Fitting a Minibinder to a Helical Site on a Zinc Transporter

An exposed helix poses an awkward chemical problem for a binder. Its greasy side chains lie close to charged and polar ones, so a partner that covers the first kind risks stripping water from the second without offering anything in return. The target here, a zinc transporter or possibly one domain of it, presented such a surface to a helical minibinder of 84 residues.

The target sequence was: MIFNKTTIRNHHGHDHEHDQEHCHSHCSGGSVAENKDEKTLNILLVHWVNHNESHEEGFREWVDKARDMGKEETANNIEEAIKYLRKANEMLLEAKKNM

The starting binder was: SHLKILSPRLRRIARRVVRRVKAFIRREGRPIPREIARIIAEEVKREGLSEEEGRDILLRVLANLGKLTHRQIERIVKFFYNML

Structure prediction before any mutation:
């Protein structure tokens, strides 16, 4: 049994997997909690799209640099990754539309 | 970019908030989500901004803070709404 291997230097003193506090309020305030989660998700969807666009810019820069190094297959793989990142953003934007 | 176009006033506020948050992170040596959210919420309240305007400031600030983890951003957003 390795139960005592975990140190208690955590900020809250316990593992987060054992956190049961999110339900101790009898869930009577569900509409208020849902509203905050909904507003949070709305913000996160926009942020994720913008952040992914920033990654795409970095990926594109390094496609060019990889080709300059003669690493054509690497450059092609990164270019393909950009296509998937754009598709992911399409879906995140669709998710935002359906909020 | 999918950021909303801000009025000149909101753009000035956003730039100031970004500067304050970056200065805080430099001084502390690490991002602290609760304190970052407090800085943003204080500026939103001081300027008398609506919730929608505050959201626009928050999004602009987050876009300008590189090197934050997904968890840190989620915490900043949740703390921000708790402080409004």
């Amino acid at each position: 049994m390795i139960f005592n291997k975990t140190t208690i230097r955590n900020h809250h003193g316990h593992d987060h997997e054992h956190d049961q506090e999110h339900c101790h309020s009898h869930c009577s305030g569900g509409s208020v909690a849902e509203n905050k989660d909904e507003k949070t998700l709305n913000i996160l969807l926009v942020h994720w799209v913008n952040h992914n666009e920033s990654h795409e810019e970095g990926f594109r820069e390094w496609v060019d640099k990889a080709r300059d190094m003669g690493k054509e297959e690497t450059a092609n793989n990164i270019e393909e990754a950009i296509k998937y990142l754009r598709k992911a953003n399409e879906m995140l934007l669709e998710a935002k539309k359906n909020m | 970019s999918h950021l909303k176009i801000l009025s000149p006033r909101l753009r000035r506020i956003a730039r100031r908030v970004v500067r304050r948050v970056k200065a805080f992170i430099r001084r502390e040596g690490r991002p602290i989500p609760r304190e970052i959210a407090r800085i943003i919420a204080e500026e939103v309240k001081r300027e008398g901004l609506s919730e929608e305007e505050g959201r626009d400031i928050l999004l602009r600030v987050l876009a300008n803070l590189g090197k934050l983890t997904h968890r840190q951003i989620e915490r900043i957003v949740k703390f921000f709404y708790n402080m409004l």

All structures and outcomes were computed rather than measured, with each effect judged by comparing predicted interfaces. Every candidate was made from the best design so far, called the parent, and all swaps were in the binder.

The first candidate carried H70F+K78R, both in helix 4. The starting design had no reliable placement on the target, so neither His70 nor Lys78 had contacts that could be assigned. Predicted binding stayed about the same. A greasier ring at 70 and a different positive group at 78 left the placement uncertain, and the parent was kept.

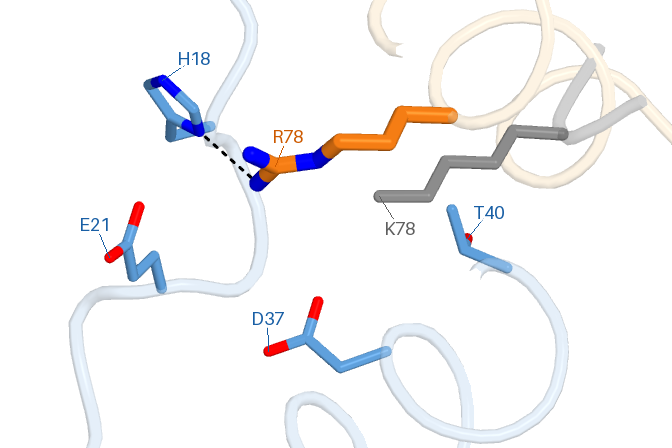
K78R is shown with target His18, Glu21, Asp37 and Thr40, with the old side chain gray, the new one orange and target residues blue. Only one of the repeated predictions is pictured each time, with dashes for its possible hydrogen bonds; only those that persist from model to model count as bonds in the text.

L3A+N82F shortened a leucine in the binder's opening loop and replaced an amide in helix 4 with an aromatic ring. Neither old residue had a known partner. The pair was expected to make little difference. The binder still found no definite position, and the swaps were dropped.

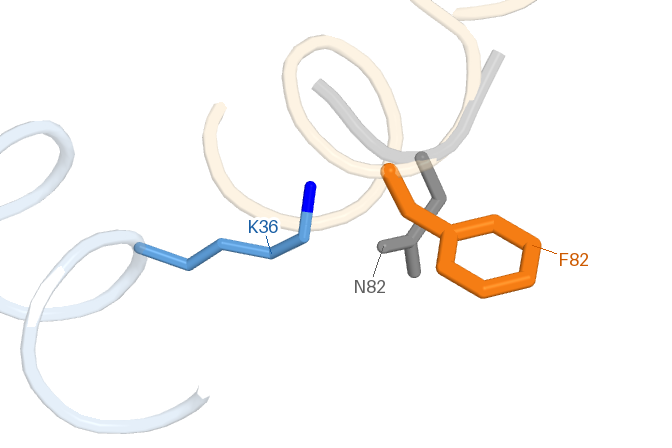
N82F is shown beside target Lys36.

R55K+L59F altered helix 3, keeping a positive charge at 55 and enlarging the hydrophobic side chain at 59, where the parent's contacts were likewise unknown. This candidate was a poorer predicted binder. With no trustworthy model of either complex, the loss could not be traced to a contact.

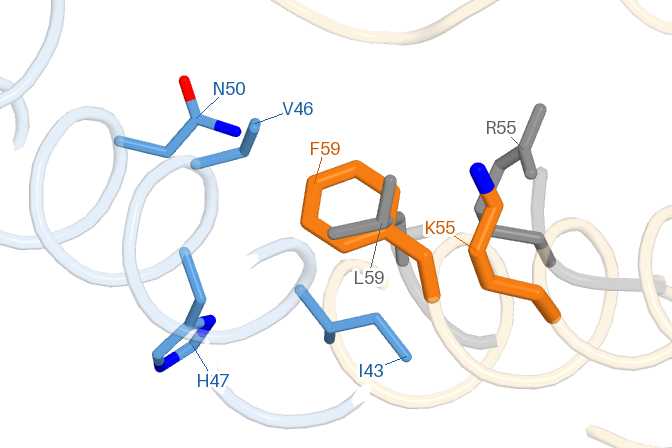
R55K+L59F is shown with target Ile43, Val46, His47 and Asn50.

In L62Y+H70Q, Leu62 of helix 3 became a larger, partly polar tyrosine, and His70 of helix 4 became glutamine. Neither had established contacts. Together the swaps were expected to hurt. The placement remained unresolved, leaving no structural explanation.

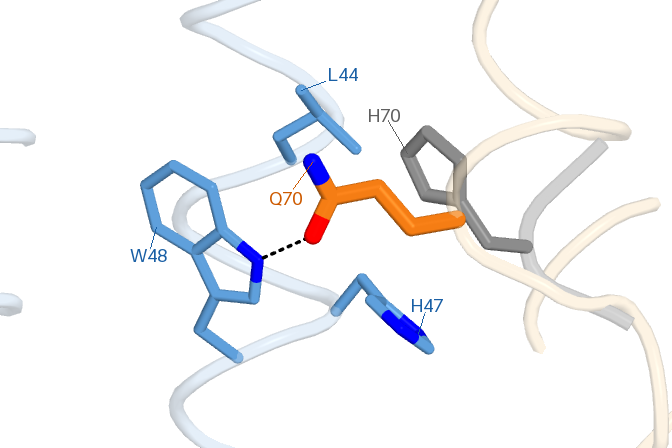
H70Q is shown with target Leu44, His47 and Trp48.

L59W+L62N replaced two helix 3 leucines, still without assigned partners, with a bulky indole and a small amide. Predicted binding fell, and the candidate had no dependable position on the target. Asparagine generally suits a helix less well than leucine, which may have mattered, but the two swaps could not be separated.

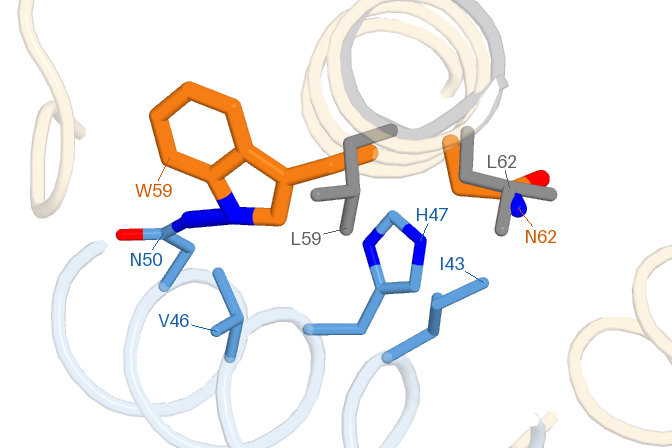
L59W+L62N is shown with target Ile43, Val46, His47 and Asn50.

H70V+V77F made helix 4 more hydrophobic at two positions whose contacts were undefined. The result was a poorer predicted binder, again with no clear docking arrangement. Extra greasy surface was evidently not sufficient, and the starting design remained the parent.

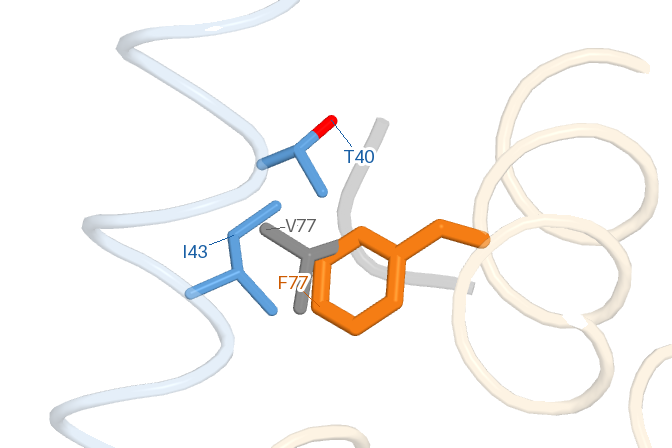
V77F is shown with target Thr40 and Ile43.

R55A+K78R cut Arg55 in helix 3 back to a methyl group and exchanged Lys78 in helix 4 for arginine. Neither old residue had a reliable contact. This pair was expected to help, and the candidate became the parent. The binder now took a well-defined position, in which its Arg78 formed a salt bridge with target Asp37 and its Ala55 grazed target Ile43.

K78R had brought no gain alongside H70F, so the change at 55 probably mattered, alone or in combination. A long, charged side chain may have been hard to accommodate beside the target's isoleucine. Removing it could have let the helices approach closely enough for the salt bridge to form.

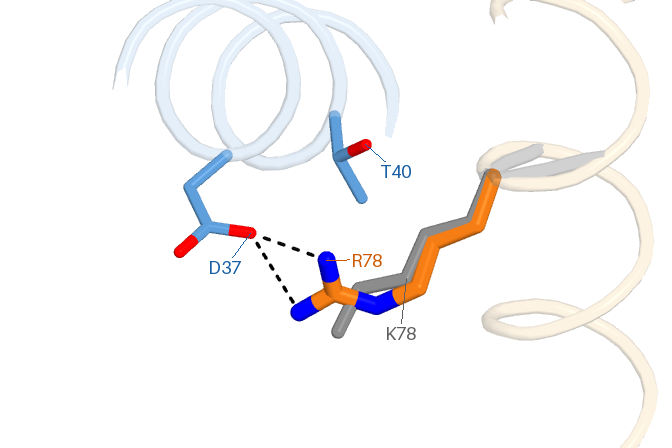
K78R is shown with target Asp37 and Thr40, with the earlier binder laid onto the candidate's pose.

A55Y+R78L changed the same positions, replacing the alanine that brushed target Ile43 and the arginine that paired with target Asp37. The candidate was a far poorer predicted binder. Its placement became uncertain again. Leucine cannot form a salt bridge, and tyrosine may have been too large at 55, so either swap or both could have caused the loss.

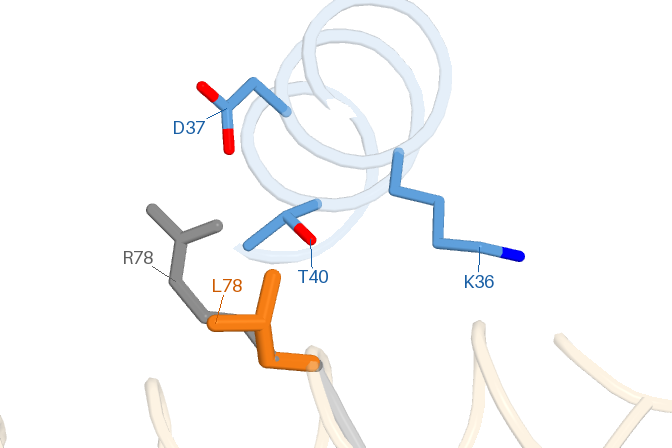
R78L is shown with target Lys36, Asp37 and Thr40, with the candidate laid onto the parent's pose.

Next came H2Y+Q72Y. The binder's His2, in the opening loop, lay against target Val49 and Leu93, with a backbone hydrogen bond to target Asn50 and another hydrogen bond to target Glu53. Gln72 in helix 4 had no consistent partner. Predicted binding was essentially unchanged, and the parent stayed. The binder shifted, with Tyr2 keeping all of those contacts except the one to Glu53, while Tyr72 found none. The larger ring may have made up for the missing bond.

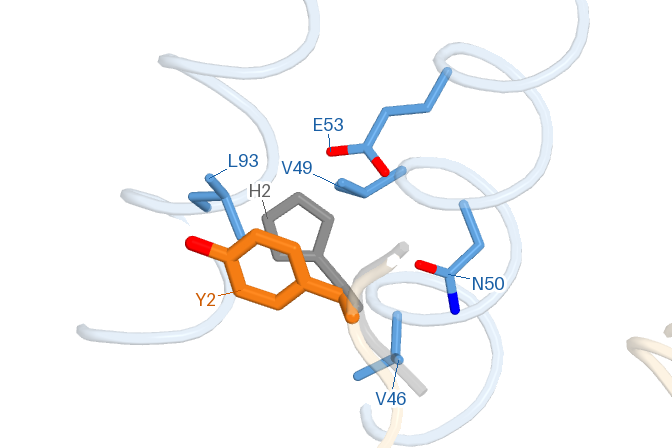
H2Y is shown with target Val46, Val49, Asn50, Glu53 and Leu93.

H2Y+R30A replaced that same histidine along with Arg30, a loop residue that made no lasting contact with the target. The combination was expected to be neutral and was not kept. The binder again shifted, and Tyr2 rested against target Val49, Glu53 and Leu93 while retaining the backbone bond to Asn50. Ala30 stayed out of the interface. Both tyrosine candidates suggested that the hydrogen bond to Glu53 was dispensable.

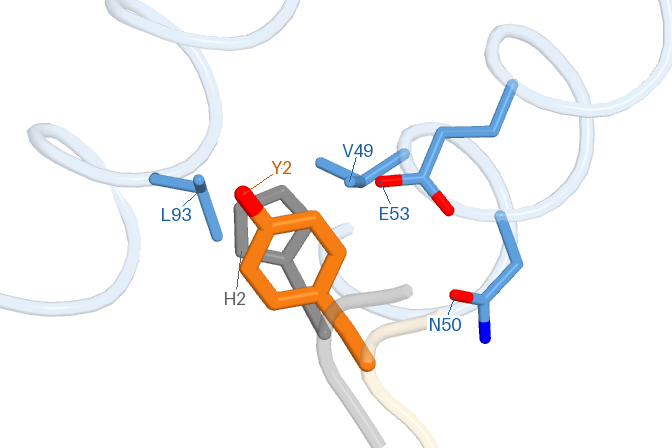
H2Y is shown with target Val49, Asn50, Glu53 and Leu93.

K67F+Y81L combined a swap at Lys67, a loop residue with no stable target contact, with one at Tyr81 in helix 4, which leaned on target Lys39 and Ile43. This was a far better predicted binder and became the parent. Leu81 kept both contacts and added target Thr40. The binder also moved, so that its Ala55 settled against target Ile43 and its Arg78 reached Thr40.

A plausible reading was that leucine, being shorter than tyrosine, let the binder sit more snugly on the isoleucine and the hydrocarbon stem of the lysine. Phe67 made no steady contact, but an indirect contribution through the loop could not be excluded.

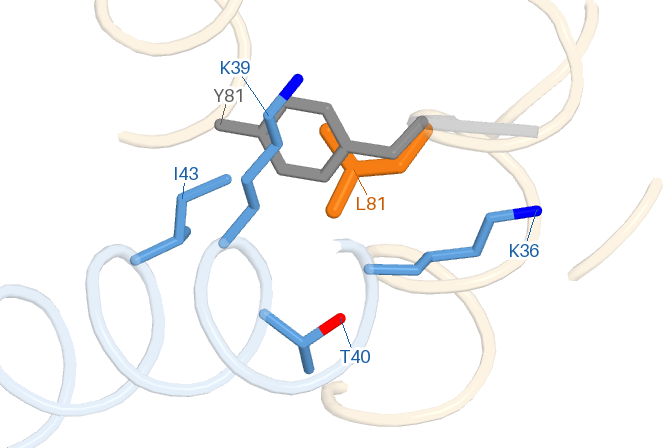
Y81L is shown with target Lys36, Lys39, Thr40 and Ile43.

V18I+H70D enlarged Val18 in helix 1, outside the interface, and put a negative charge in place of His70, which only skimmed target Trp48. Predicted binding hardly moved, so the parent was retained. In a shifted complex, Asp70 lightly touched target Thr6 and Ile18 had no regular partner. Both positions seemed too peripheral to matter much.

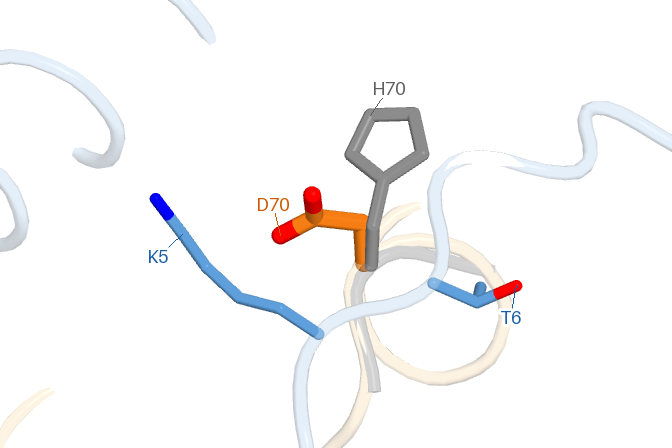
H70D is shown with target Lys5 and Thr6, with the parent laid onto the candidate's pose.

H2N+N82G changed both ends of the binder. His2 had its contacts with target Val49, Asn50, Glu53 and Leu93, while Asn82 lay against target Lys36 and hydrogen-bonded to it. The candidate was a comparable predicted binder and was not carried forward. Asn2 lost Asn50 and Leu93 but touched Val49 and Glu53, bonding to the latter through both backbone and side chain. Gly82 kept only a glancing contact with Lys36. Either these outlying bonds contributed little, or the gains and losses cancelled.

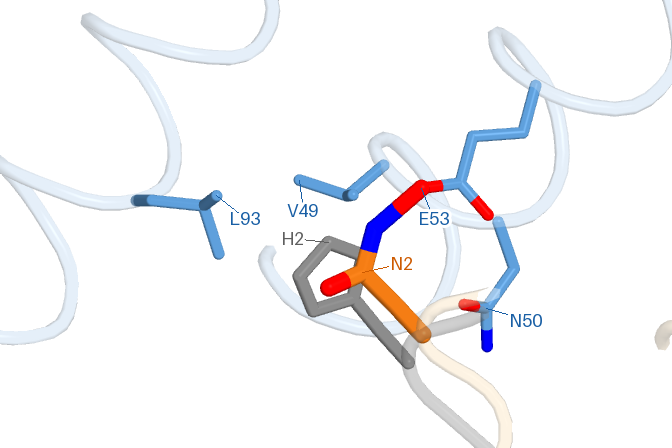
H2N is shown with target Val49, Asn50, Glu53 and Leu93.

L59A+L81Y shortened Leu59, which spanned target Ile43, Val46 and His47, and restored tyrosine in place of Leu81, which covered target Lys39, Thr40 and Ile43. The pair was expected to hurt greatly. Ala59 had no steady contact, Tyr81 missed Thr40, and as the binder shifted, Ala55 and Arg78 lost their packing against Ile43 and Thr40, respectively. The contacts gained with K67F+Y81L thus vanished although Phe67 remained, which supported a role for Leu81. Stripping the hydrophobic contacts from position 59 could also have explained much of the loss.

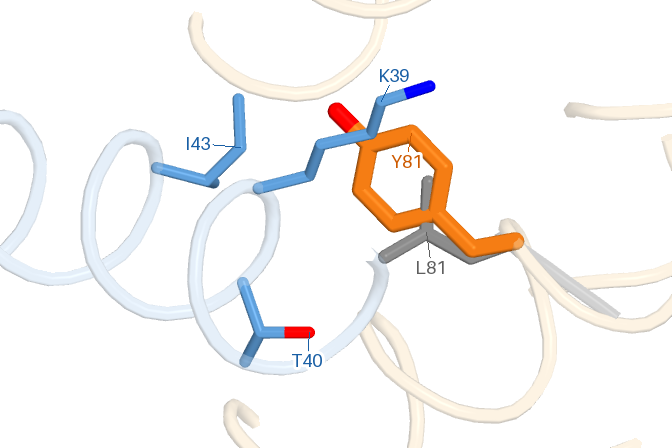
L81Y is shown with target Lys39, Thr40 and Ile43, with the parent laid onto the candidate's pose.

A55V+I73V enlarged the helix 3 alanine that rested on target Ile43 and trimmed the helix 4 isoleucine that rested on target His47. The result was a better predicted binder, and it became the parent. Each valine kept its predecessor's partner, while the binder's Glu51 stopped packing against target Lys39, so the contacts alone did not explain the gain. Valine may have filled the space beside Ile43 more fully than alanine without the bulk of tyrosine, or the smaller residue at 73 may have eased the fit.

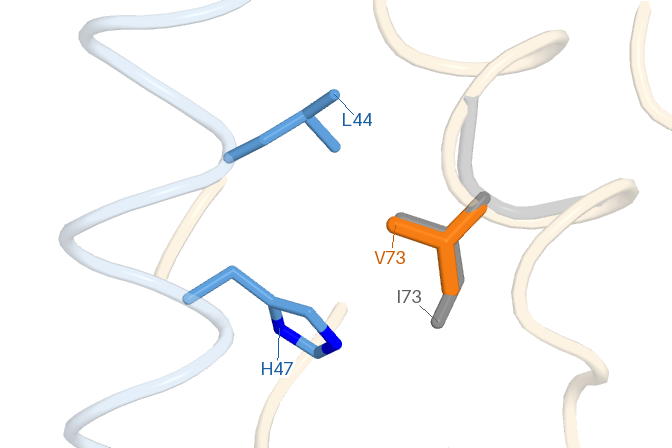
I73V is shown with target Leu44 and His47.

L59I+L62F reshaped two helix 3 leucines, of which Leu59 touched target Ile43, Val46 and His47, and Leu62 touched His47. No appreciable change in binding was predicted, and the parent stood. Ile59 reached only Val46, Phe62 stayed on His47, and the binder's His2 lost its backbone bond to target Asn50. The larger ring may have offset the narrower reach of isoleucine, or this patch may simply have tolerated several hydrophobic shapes.

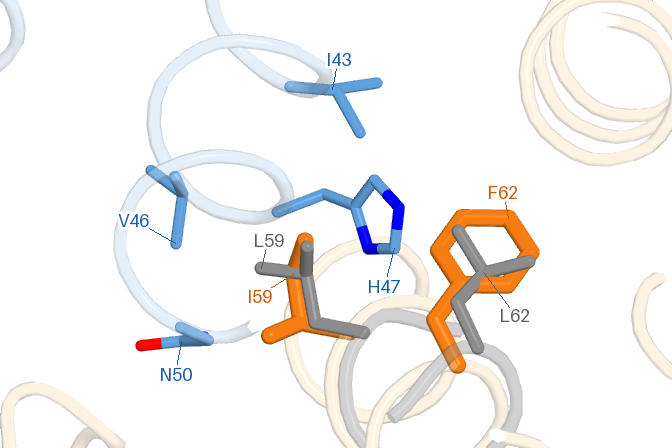
L59I+L62F is shown with target Ile43, Val46, His47 and Asn50.

The best design overall was therefore the A55V+I73V candidate, which differed from the start by R55V+K67F+I73V+K78R+Y81L. It was a far better predicted binder than the starting design, with a confidently modelled interface.

Its sequence was: SHLKILSPRLRRIARRVVRRVKAFIRREGRPIPREIARIIAEEVKREGLSEEEGVDILLRVLANLGFLTHRQVERIVRFFLNML

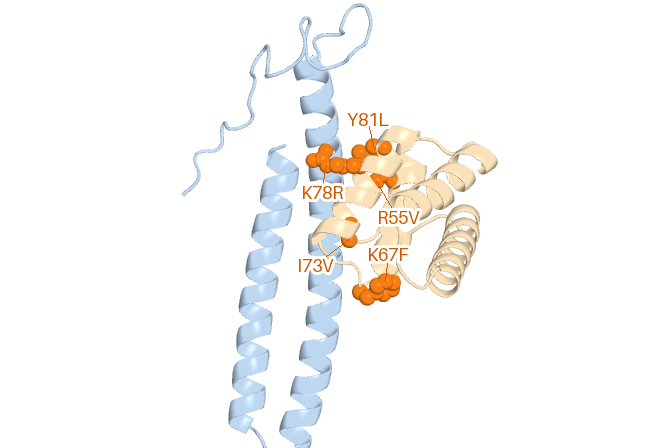
The whole final complex is shown with the target pale blue, the binder pale orange and the side chains that differ from the start as orange spheres.

Taken together, the predictions favored a compact hydrophobic face centred on target Ile43, which was covered by the binder's Val55, Leu58, Leu59, Val77 and Leu81. The binder's Leu59, Leu62 and Val73 extended that face over target His47. The preferred side chains were small and nonpolar at 55, valine at 73, leucine at 81, and hydrophobic with roughly leucine's bulk at 59 and 62, although phenylalanine was tolerated at 62. Since the swaps came in pairs, these individual preferences remained inferences.

Around that core, the favored design met the target's charges with complementary partners. Binder Arg78 formed a salt bridge with target Asp37, binder Glu51 formed one with target Lys39, and binder Asn82 hydrogen-bonded to target Lys36. The binder's His2 and Leu3 covered the other end of the site around target Asn50, with position 2 accepting several side chains. The predictions disfavored combinations that put a long charged or bulky aromatic residue at 55, alanine or an aromatic ring at 59, or an aromatic ring at 77 or 81, and the one that removed the positive charge at 78.